# A nanobody interface with a Micrococcales Fe-S oxidoreductase

The starting design was a 122-residue nanobody that could not be placed on its target with confidence. That target was an Fe-S oxidoreductase from Micrococcales, possibly a single domain of it. All structures and binding effects described here were computational predictions, not measurements.

Target sequence: MQLGTRWTVGGEPPARVSPAVRAAIRAVEGDLLGRDTTQWRWTLTWLEGRPVVELDDGTVIREGHDGSVTTTLDDDETHDA

Starting nanobody: QVQLVESGGGLVQPGGSLRLSCAASGFTSSVYYMGWYRQAPGKQRELVARFHVNGGIRYADSVKGRFTISGDNAKNTVYLQMNSLKPEDTAVYYCNAVLIDADNPDLVEEYWGQGTQVTVSS

Predicted starting complex, target first:
């Protein structure tokens, strides 16, 4: 069992996410301005020790083993998978 | 205690089918996500298919149209029907569940099964 974290849109991400992931979170939130996101939460989970950050609309932010950060959207999965 | 137990893996010829099952027990918290990941030798573990609590289903592009995830709430079981299997589908398949912590809804609990081997070879 591993613990993850959930927080509101506009809330403070957990301190343990990298600056690059934090910037990606803020960029996604910027694109949501004007939308009603009061019921939405971010969820941080871990895959092989790397953060996976997901928003309730299907947006997924991943940090790769090379340090790159990718953002994908939706229920149709990533196009690079 | 929470347990996820996979079954249904095995050796199959290309073009064949397998159905994986994940039996969940000991859940005392609400399920947020539940589904399947896989890991091929030398590769990172990747999402295959997953239910979201809101009813959404997500598939990896590489399996879309060939794999179907389904659930049986009466049995706390999630299935992965794998059709038109290819050698690149060879991997250990892991059941995964993400539960909202019963005492703190700002926390989630991640659980993984032991994995079941799927080998697609002629």
């Amino acid at each position: 069992m591993q613990l993850g974290t959930r927080w509101t849109v506009g809330g403070e991400p957990p301190a343990r996410v990298s600056p690059a992931v934090r910037a990606a979170i803020r960029a996604v939130e910027g694109d949501l301005l004007g939308r009603d996101t009061t019921q939405w939460r971010w969820t941080l989970t871990w895959l092989e020790g790397r953060p996976v950050v997901e928003l309730d609309d299907g947006t997924v932010i991943r940090e790769g083993h090379d340090g790159s950060v990718t953002t994908t959207l939706d229920d149709d999965e990533t196009h690079d998978a | 205690q929470v347990q996820l137990v996979e079954s249904g893996g095995g050796l199959v010829q290309p073009g064949g089918s397998l159905r994986l099952s994940c039996a969940a027990s000991g859940f005392t918290s609400s399920v947020y996500y539940m589904g399947w990941y896989r890991q091929a030798p030398g590769k990172q573990r990747e999402l295959v298919a997953r239910f979201h609590v809101n009813g959404g289903i997500r598939y990896a592009d590489s399996v879309k149209g060939r794999f179907t995830i389904s659930g049986d709430n009466a049995k706390n079981t999630v299935y992965l029907q794998m059709n038109s299997l290819k050698p690149e589908d060879t991997a250990v398949y892991y059941c995964n569940a993400v539960l909202i912590d019963a005492d703190n809804p700002d926390l989630v609990e991640e659980y993984w099964g032991q994995g079941t081997q799927v080998t697609v070879s002629s």

Residues are numbered sequentially along each chain, without an antibody numbering scheme, and belong to the binder unless assigned to the target. Each mutant was compared with the parent, the best design up to that point.

## The three CDR loops

The first mutant combined Tyr32 to Lys in CDR1, Arg58 to Asn in CDR2, and Val108 to Met and Tyr111 to Leu in CDR3, none at a position with reliable contacts. Interaction with the target was predicted to be disfavoured. The mutant also lacked a dependable pose, leaving no structural explanation.

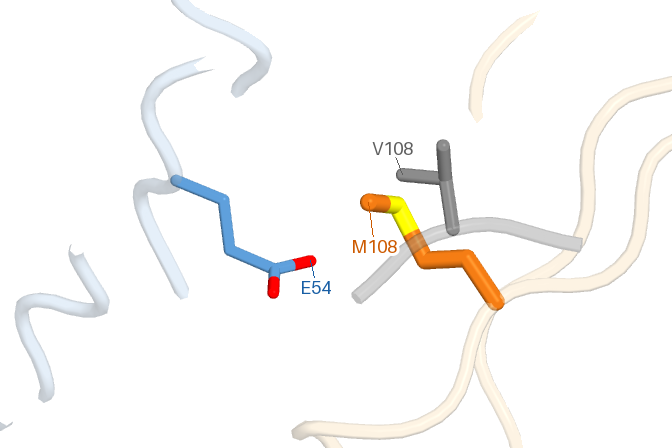
Val108 to Met near target Glu54, with the old binder laid onto the new pose (old side chain gray, new one orange, target residues blue). Each close-up shows one of several predicted models, with close polar atoms joined by dashes; some don't hold up in repeat predictions, and the text doesn't count them.

Tyr32 to Asn, Asn54 to Arg and Glu110 to Gln were next made in the same unplaced parent. The set seemed highly favourable to predicted binding, and this mutant became the parent. Asn32 hydrogen-bonded to target Thr43, and Arg54 formed a salt bridge with target Asp56. Gln110 paired backbones with target Gln2, packed against target Gln2 and Thr45, and hydrogen-bonded to the backbone of target Trp46. Removing a negative charge and adding a positive one plausibly suited this acidic target, although the individual contributions could not be separated.

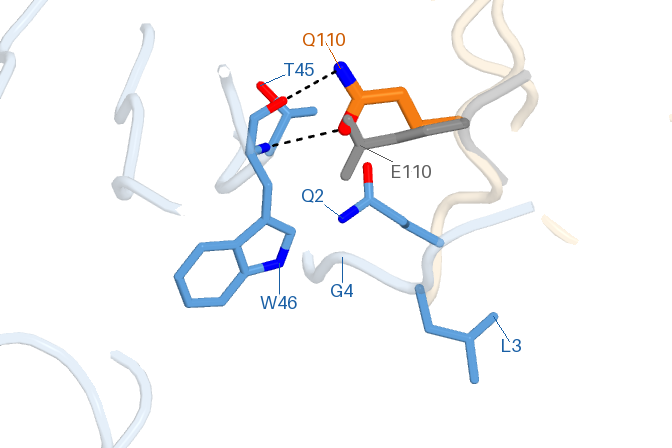
Glu110 to Gln beside target Gln2, Thr45 and Trp46.

Tyr33 to Arg, Arg54 to Tyr and Asp106 to His followed. Tyr33 in CDR1 had grazed target Thr43 and Glu54, Arg54 had held its salt bridge, and Asp106 in CDR3 had paired backbones with target Arg6. Neither design was clearly the better predicted binder, so the parent stayed. Arg33 bonded to target Thr45 and Glu54, Tyr54 merely packed against target Asp56, and His106 kept the pairing. One salt bridge may have compensated for the other.

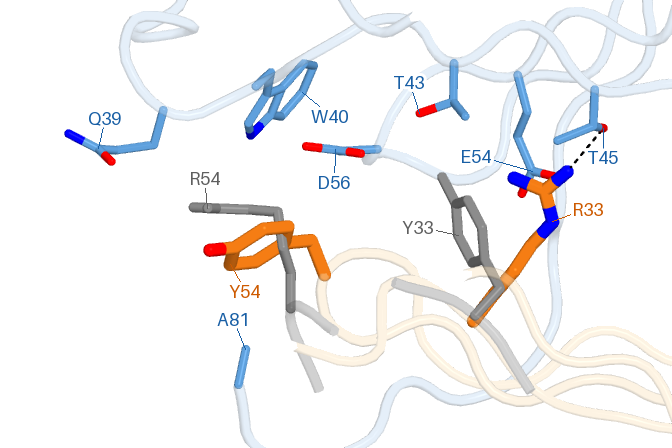
Tyr33 to Arg and Arg54 to Tyr with target Thr45, Glu54 and Asp56.

The next mutant carried His52 to Asn, Asp101 to Phe and Pro105 to Glu. His52 had brushed target Asp56 and Pro105 target Arg6, while Asp101 had no stable partner. These replacements probably tightened binding in the model and were carried forward. The new residues made at most glancing contacts, but framework Gln44 engaged target His65 and Val53 settled against target Asp56, while Asn32 lost its bond. The benefit may therefore have been indirect.

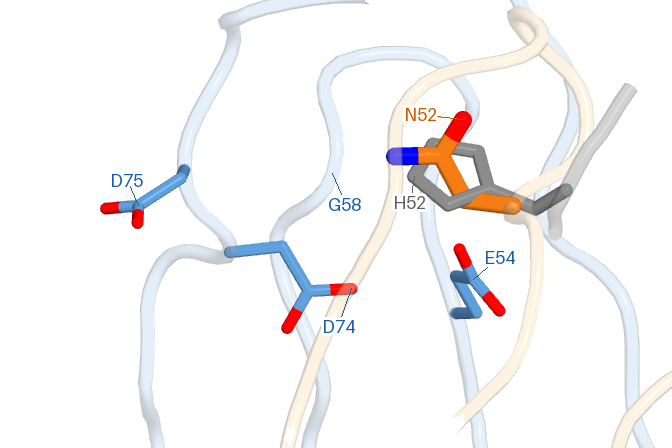
His52 to Asn near target Glu54, Gly58 and Asp74, with the old binder laid onto the new pose.

## CDR2 and the target's acidic loops

Gly55 to Tyr and Ile57 to Arg were combined with Gln110 to Glu. Gly55 had skimmed target Thr78, Ile57 had rested on target His79, and Gln110 had bonded to target Gln2 and Trp46. In the predictions, this mutant greatly underperformed the parent. The pose shifted, with Tyr55 against target residues 56 to 58 and Arg57 making only marginal contact. Glu110 lost the bond to target Trp46, plausibly because a carboxylate cannot donate a hydrogen bond as an amide can.

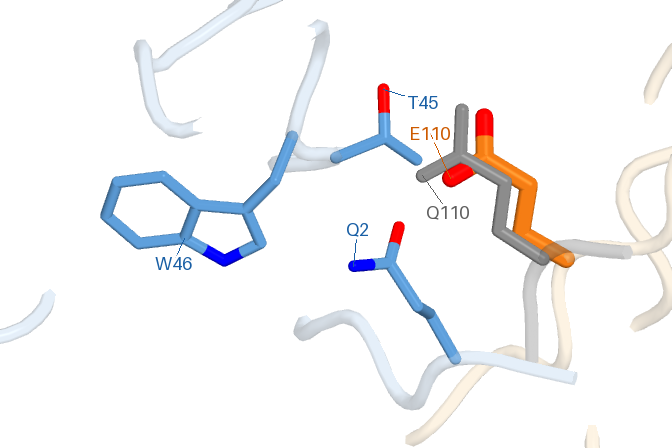
Gln110 to Glu beside target Gln2, Thr45 and Trp46.

Another mutant joined Gly55 to Leu and Ile57 to Thr with Asp106 to Gly and Tyr111 to Ile. Asp106 had been bonded to target Thr5 as well as Arg6, and Tyr111 had lain against target Met1. Under these replacements, computed binding was worse. The pose shifted again as Leu55 met target Asp56 and Asp57. Gly106 kept only its backbone pairing and Ile111 lost its contact, so a loosened CDR3 may have contributed.

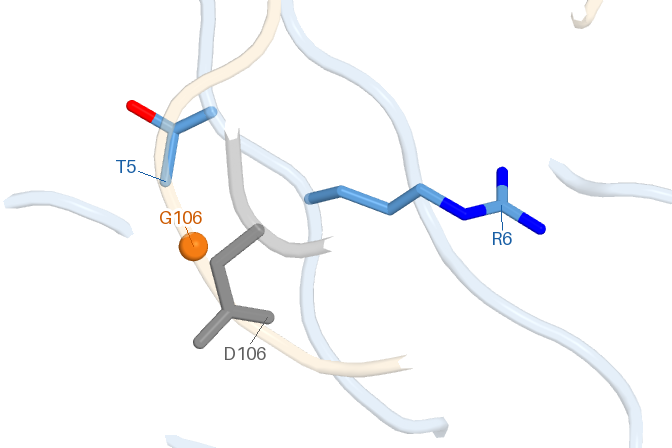
Asp106 to Gly beside target Thr5 and Arg6.

Phe51 to Leu, Asn52 to Lys, Arg54 to His and Gln110 to Tyr were then made together. Phe51 and Asn52 had touched the target only lightly, whereas Arg54 had lain on target Asp56 and Asp57 and Gln110 had linked two target strands. Modelled interaction was strongly disfavoured. No reliable pose remained, perhaps because attachment points in CDR2 and CDR3 were disturbed at once.

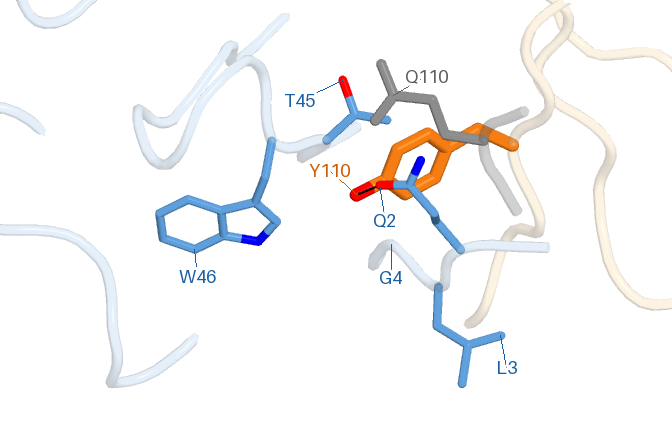
Gln110 to Tyr with target Gln2, Thr45 and Trp46.

Gly55 to Ser and Ile57 to Leu revisited the positions facing target Thr78 and His79, alongside Glu109 to Lys and Tyr111 to Asn, both at residues touching target Met1. The combination appeared unfavourable to predicted binding. Lys109 kept its contact, but Leu57 and Asn111 found no stable partners. Ser55 only brushed the acidic loop around target Asp56, from which Val53 withdrew. The lost packing was a likely cause.

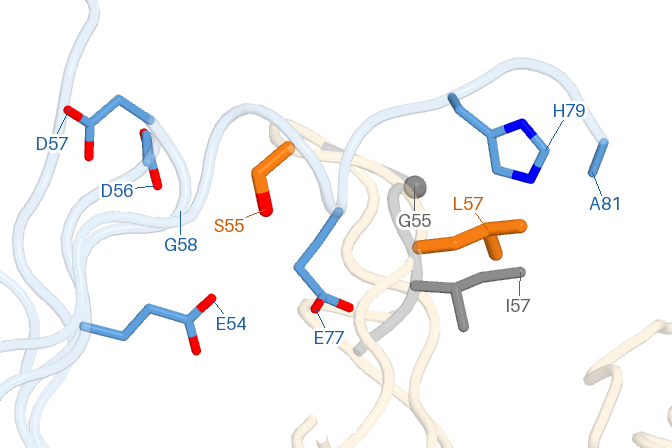
Ile57 to Leu and Gly55 to Ser near target Asp56, Asp57 and His79.

## CDR3 and the target's strands

Tyr33 to Asn, Arg50 to His, Glu105 to Asp and Val108 to Trp came next. Tyr33 and Glu105 had been peripheral, but Arg50 in CDR2 had formed a salt bridge with target Glu54. Val108 had paired backbones with target Gly4 and nestled among target Thr5, Arg6 and Thr43. The parent was by far the better predicted binder. The mutant could not be placed reliably, possibly because histidine could not sustain the bridge or tryptophan overfilled the valine's site.

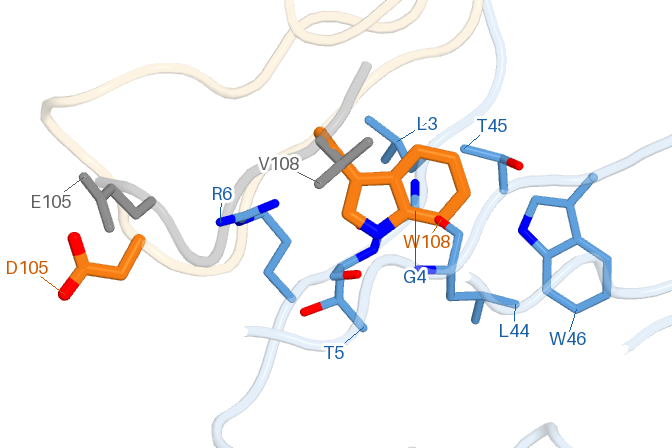
Val108 to Trp and Glu105 to Asp near target Gly4, Thr5 and Arg6, with the mutant laid onto the parent's pose.

Phe51 to Ser and Val53 to Arg were coupled with Val98 to Tyr and Asp106 to His. The old residues had touched target His79 (lightly), Asp56, Thr45, and Thr5 and Arg6, respectively. This set probably left the binder much weaker, according to the model. Tyr98 gained a hydrogen bond to target Thr45, but Ser51 made no lasting contact and Arg53 approached the like-charged target Arg6. Repulsion or the loss of Phe51 seemed likelier causes than His106, which an earlier mutant had tolerated.

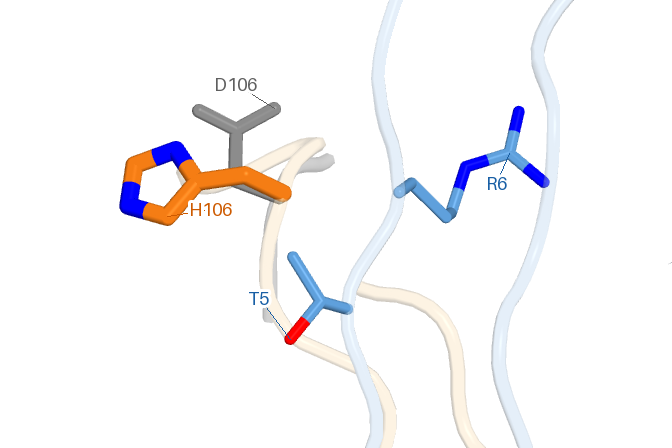
Asp106 to His beside target Thr5 and Arg6.

Tyr33 to Leu, Val53 to Ser and Glu105 to Asp altered a light contact with target Thr43 and Glu54, the packing on target Asp56, and a light contact with target Arg6 and Arg41. The mutant fell short of the parent in predicted binding. Leu33 remained marginal, Ser53 lost its contact, and Asp105 formed a backbone hydrogen bond to target Arg6. Framework Gln39 also lost its bond to target Glu48, so small losses may have accumulated.

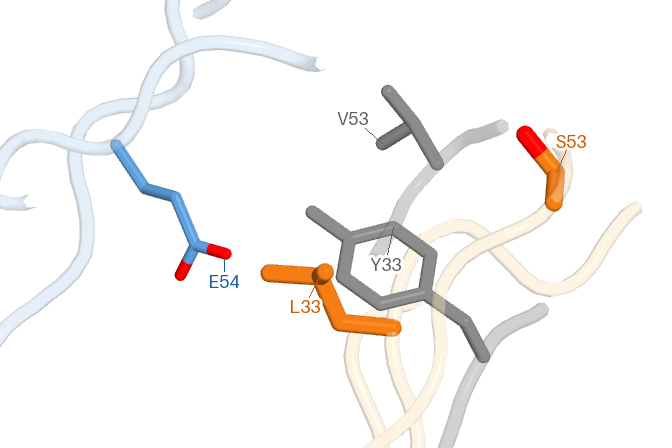
Val53 to Ser and Tyr33 to Leu near target Glu54, with the old binder laid onto the new pose.

Arg50 to Phe, Glu105 to Pro and Tyr111 to Ser changed the residues that had bridged to target Glu54, grazed target Arg6 and covered target Met1. Computed binding was much worse. Pro105 still grazed target Arg6, but Phe50 and Ser111 had no stable contacts. Together with the His50 mutant, this suggested that the salt bridge mattered, though neither isolated it.

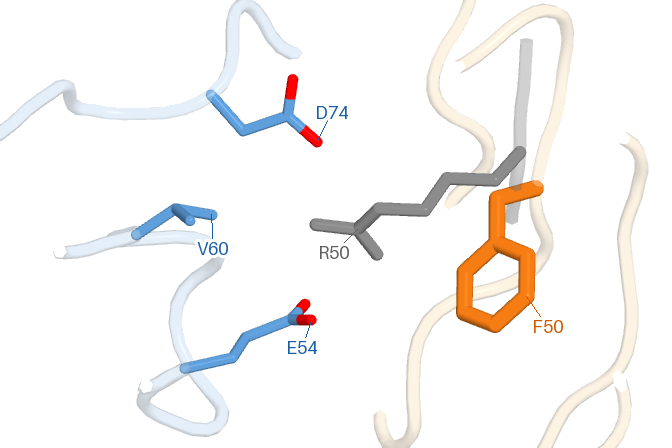
Arg50 to Phe with target Glu54, Val60 and Asp74.

## The surface around target Glu54 and Asp56

Tyr33 to His, Arg54 to Tyr and Asp106 to Ser were made where the parent had skimmed target Glu54, bonded to the backbone of target Asp56, and bonded to target Thr5 and Arg6. Interaction was predicted to be disfavoured. Tyr54 hydrogen-bonded to target Gln39 and Asp56, but Ser106 kept only the backbone pairing and Arg58 lost a salt bridge with target Asp74. Unlike the earlier Tyr54 mutant, this one had no positive charge at position 33, which may explain the difference.

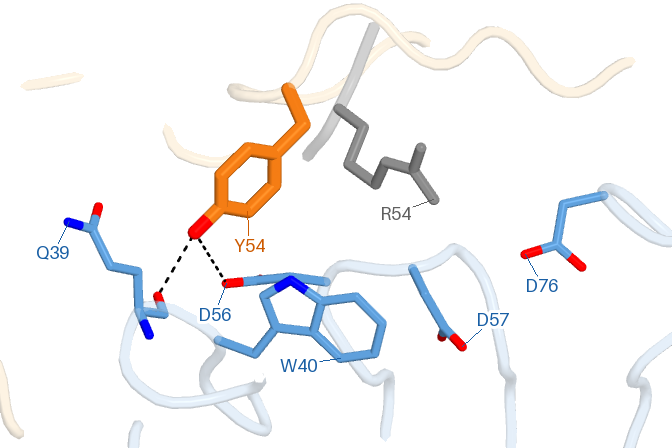
Arg54 to Tyr among target Gln39, Trp40, Asp56 and Asp57.

Phe51 to Tyr, Arg58 to Thr and Gln110 to His formed another set. Phe51 had brushed target His79, Arg58 had bonded to target Thr72 and Asp74, and Gln110 to target Gln2 and Trp46. Predicted binding was heavily impaired, and no dependable pose was found. Threonine could not supply the salt bridge, and histidine may have been a poor substitute for the flexible glutamine.

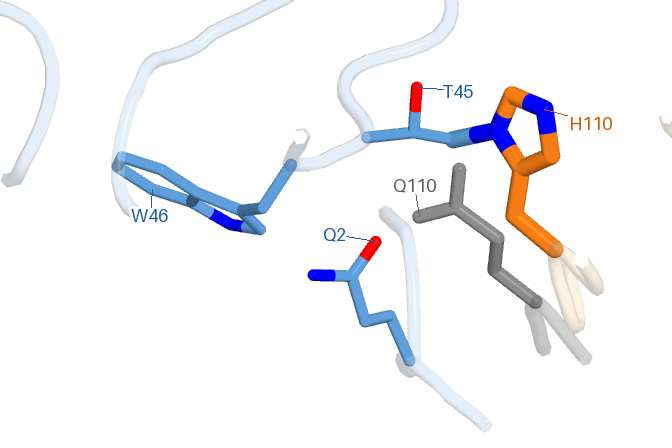
Gln110 to His beside target Gln2, Thr45 and Trp46.

Phe51 to His and Val53 to His, at the contacts with target His79 and Asp56, accompanied Ile100 to Glu, where the CDR3 isoleucine had lain against target Arg6. The parent was much the stronger binder in the model. The pose shifted, neither histidine engaged the target, and Glu100 formed no salt bridge, scarcely reaching target Arg6. Nonpolar packing may have suited that site better than an opposite charge.

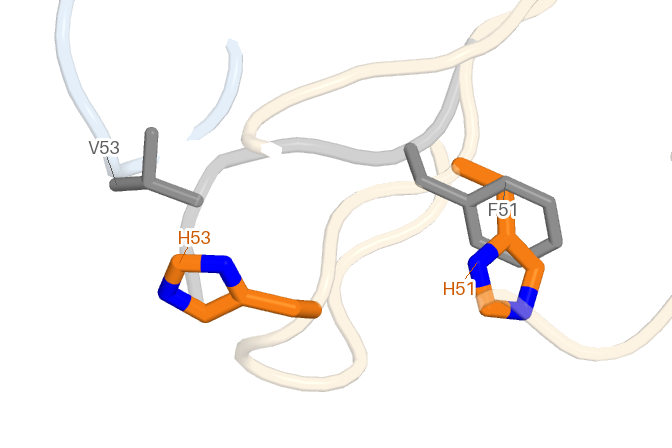
Val53 to His and Phe51 to His, with the old binder laid onto the new pose and no target residue close enough to draw.

Val53 to Gly, Gly56 to Arg and Glu109 to Val replaced residues that had rested on target Asp56, skimmed target Glu77 and Thr78, and touched target Met1. The expected result was much looser binding. Gly53 lost its contact, Val109 kept its own, and Arg56 reached target Asp76. Arg54 no longer packed against target Asp56 and Asp57, suggesting that CDR2 had been unseated.

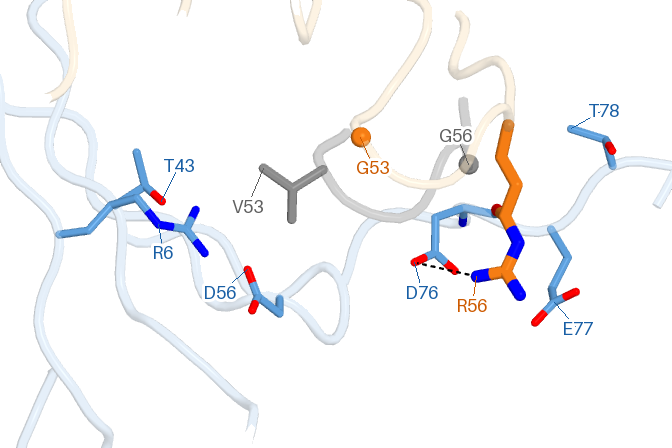
Gly56 to Arg and Val53 to Gly with target Asp56, Asp76, Glu77 and Thr78.

Arg54 to Leu, Gly55 to His and Asp106 to Asn altered contacts with target Asp56 and Asp57, Thr78, and Thr5 and Arg6, respectively. The mutant trailed the parent in the predictions. Leu54 still packed against target Asp56, Asn106 kept only its backbone pairing, and His55 bonded to the backbone of target Asp56 and Asp57, but the pose shifted. All three larger replacements of Gly55 had coincided with such a shift, suggesting little room there.

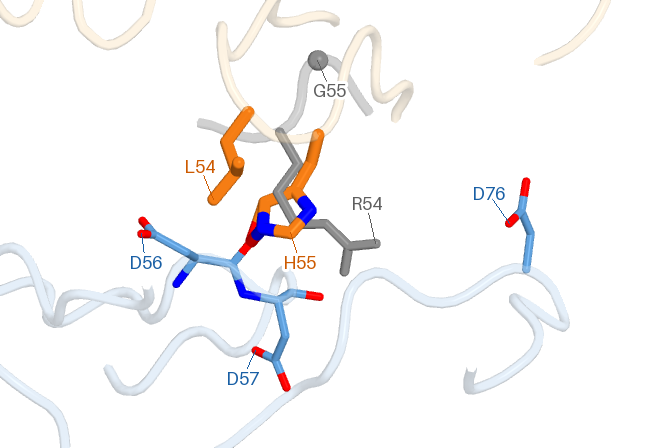
Arg54 to Leu and Gly55 to His with target Asp56, Asp57 and Asp76.

## The edges of the interface

Tyr33 to Lys, Val53 to Gly and Glu109 to Ala were made at the positions touching target Glu54, Asp56 and Met1. Computed binding was essentially unaffected, and the parent was retained. Lys33 packed against target Glu54, Ala109 still touched target Met1, and Gly53 made no contact. The valine's packing thus appeared dispensable, at least in this combination.

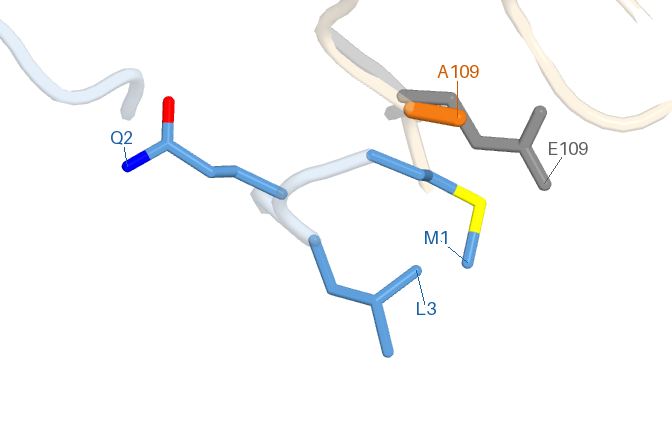
Glu109 to Ala beside target Met1, Gln2 and Leu3.

Tyr33 to Ala, Gly56 to Val, Ala102 to Pro and Glu109 to Ala were also combined. Tyr33 and Gly56 had made glancing contacts, Ala102 nothing stable, and Glu109 had touched target Met1. Interaction was predicted to be favoured, and all four replacements were kept. Val56 packed against target Asp57 and Ala109 still met target Met1, while Ala33 and Pro102 had no lasting contacts. Elsewhere, Asn32, Gln44 and Asn52 gained hydrogen bonds to target Thr43, Arg50 and Asp56. CDR2 may have settled more comfortably and proline may have stiffened CDR3, but neither effect was isolated.

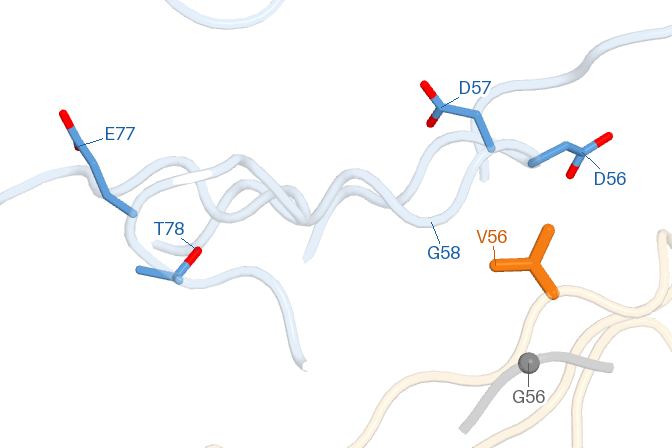
Gly56 to Val near target Asp56, Asp57, Glu77 and Thr78.

## What the target favoured in a binder

This last mutant was the best overall, with a confidently modelled interface and predicted binding far better than that of the starting design.

Final nanobody: QVQLVESGGGLVQPGGSLRLSCAASGFTSSVNAMGWYRQAPGKQRELVARFNVRGVIRYADSVKGRFTISGDNAKNTVYLQMNSLKPEDTAVYYCNAVLIFPDNEDLVAQYWGQGTQVTVSS

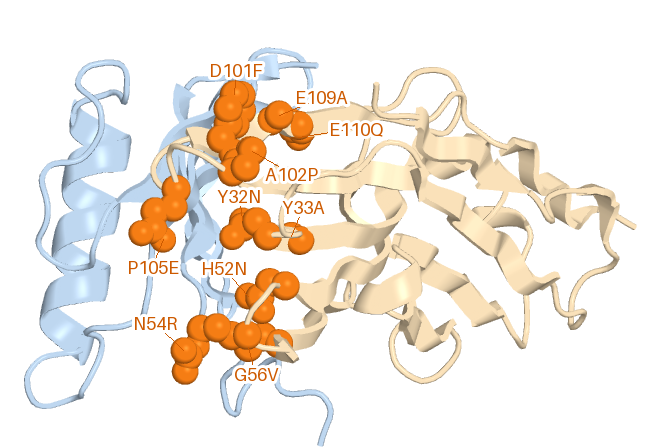
The whole final complex, with the target pale blue, the binder pale orange and side chains that differ from the start as orange spheres.

The predictions favoured a CDR3 running along the target's N-terminal strand, with the backbones of Asp106, Val108 and Gln110 paired to target Arg6, Gly4 and Gln2. They favoured an amide at 110 to reach target Trp46, a compact nonpolar residue at 108, and hydrophobic packing by Val98, Ile100, Phe101 and Tyr111 on target Thr45, Arg6, Leu3 and Met1. Framework Tyr37, Arg45 and Trp112 enclosed target Leu47.

On the target's acidic surface, the preferred design used positive side chains, with Arg50 bridging to target Glu54, Arg54 lying on target Trp40 and Asp56, and Lys64 bridging to target Asp74. Arg58 packed against target Gly58 and Val60, and Asn32, Asn52 and Val56 added smaller contacts. Positions 33 and 109 needed no more than alanine.

The predictions argued against replacing Arg50, Gln110 or Tyr111, enlarging Gly55, or placing a positive charge at 53 near target Arg6. They also consistently favoured keeping Phe51, which made little contact and may instead have supported CDR2. Because every mutant carried several replacements, these preferences remained inferences from combinations.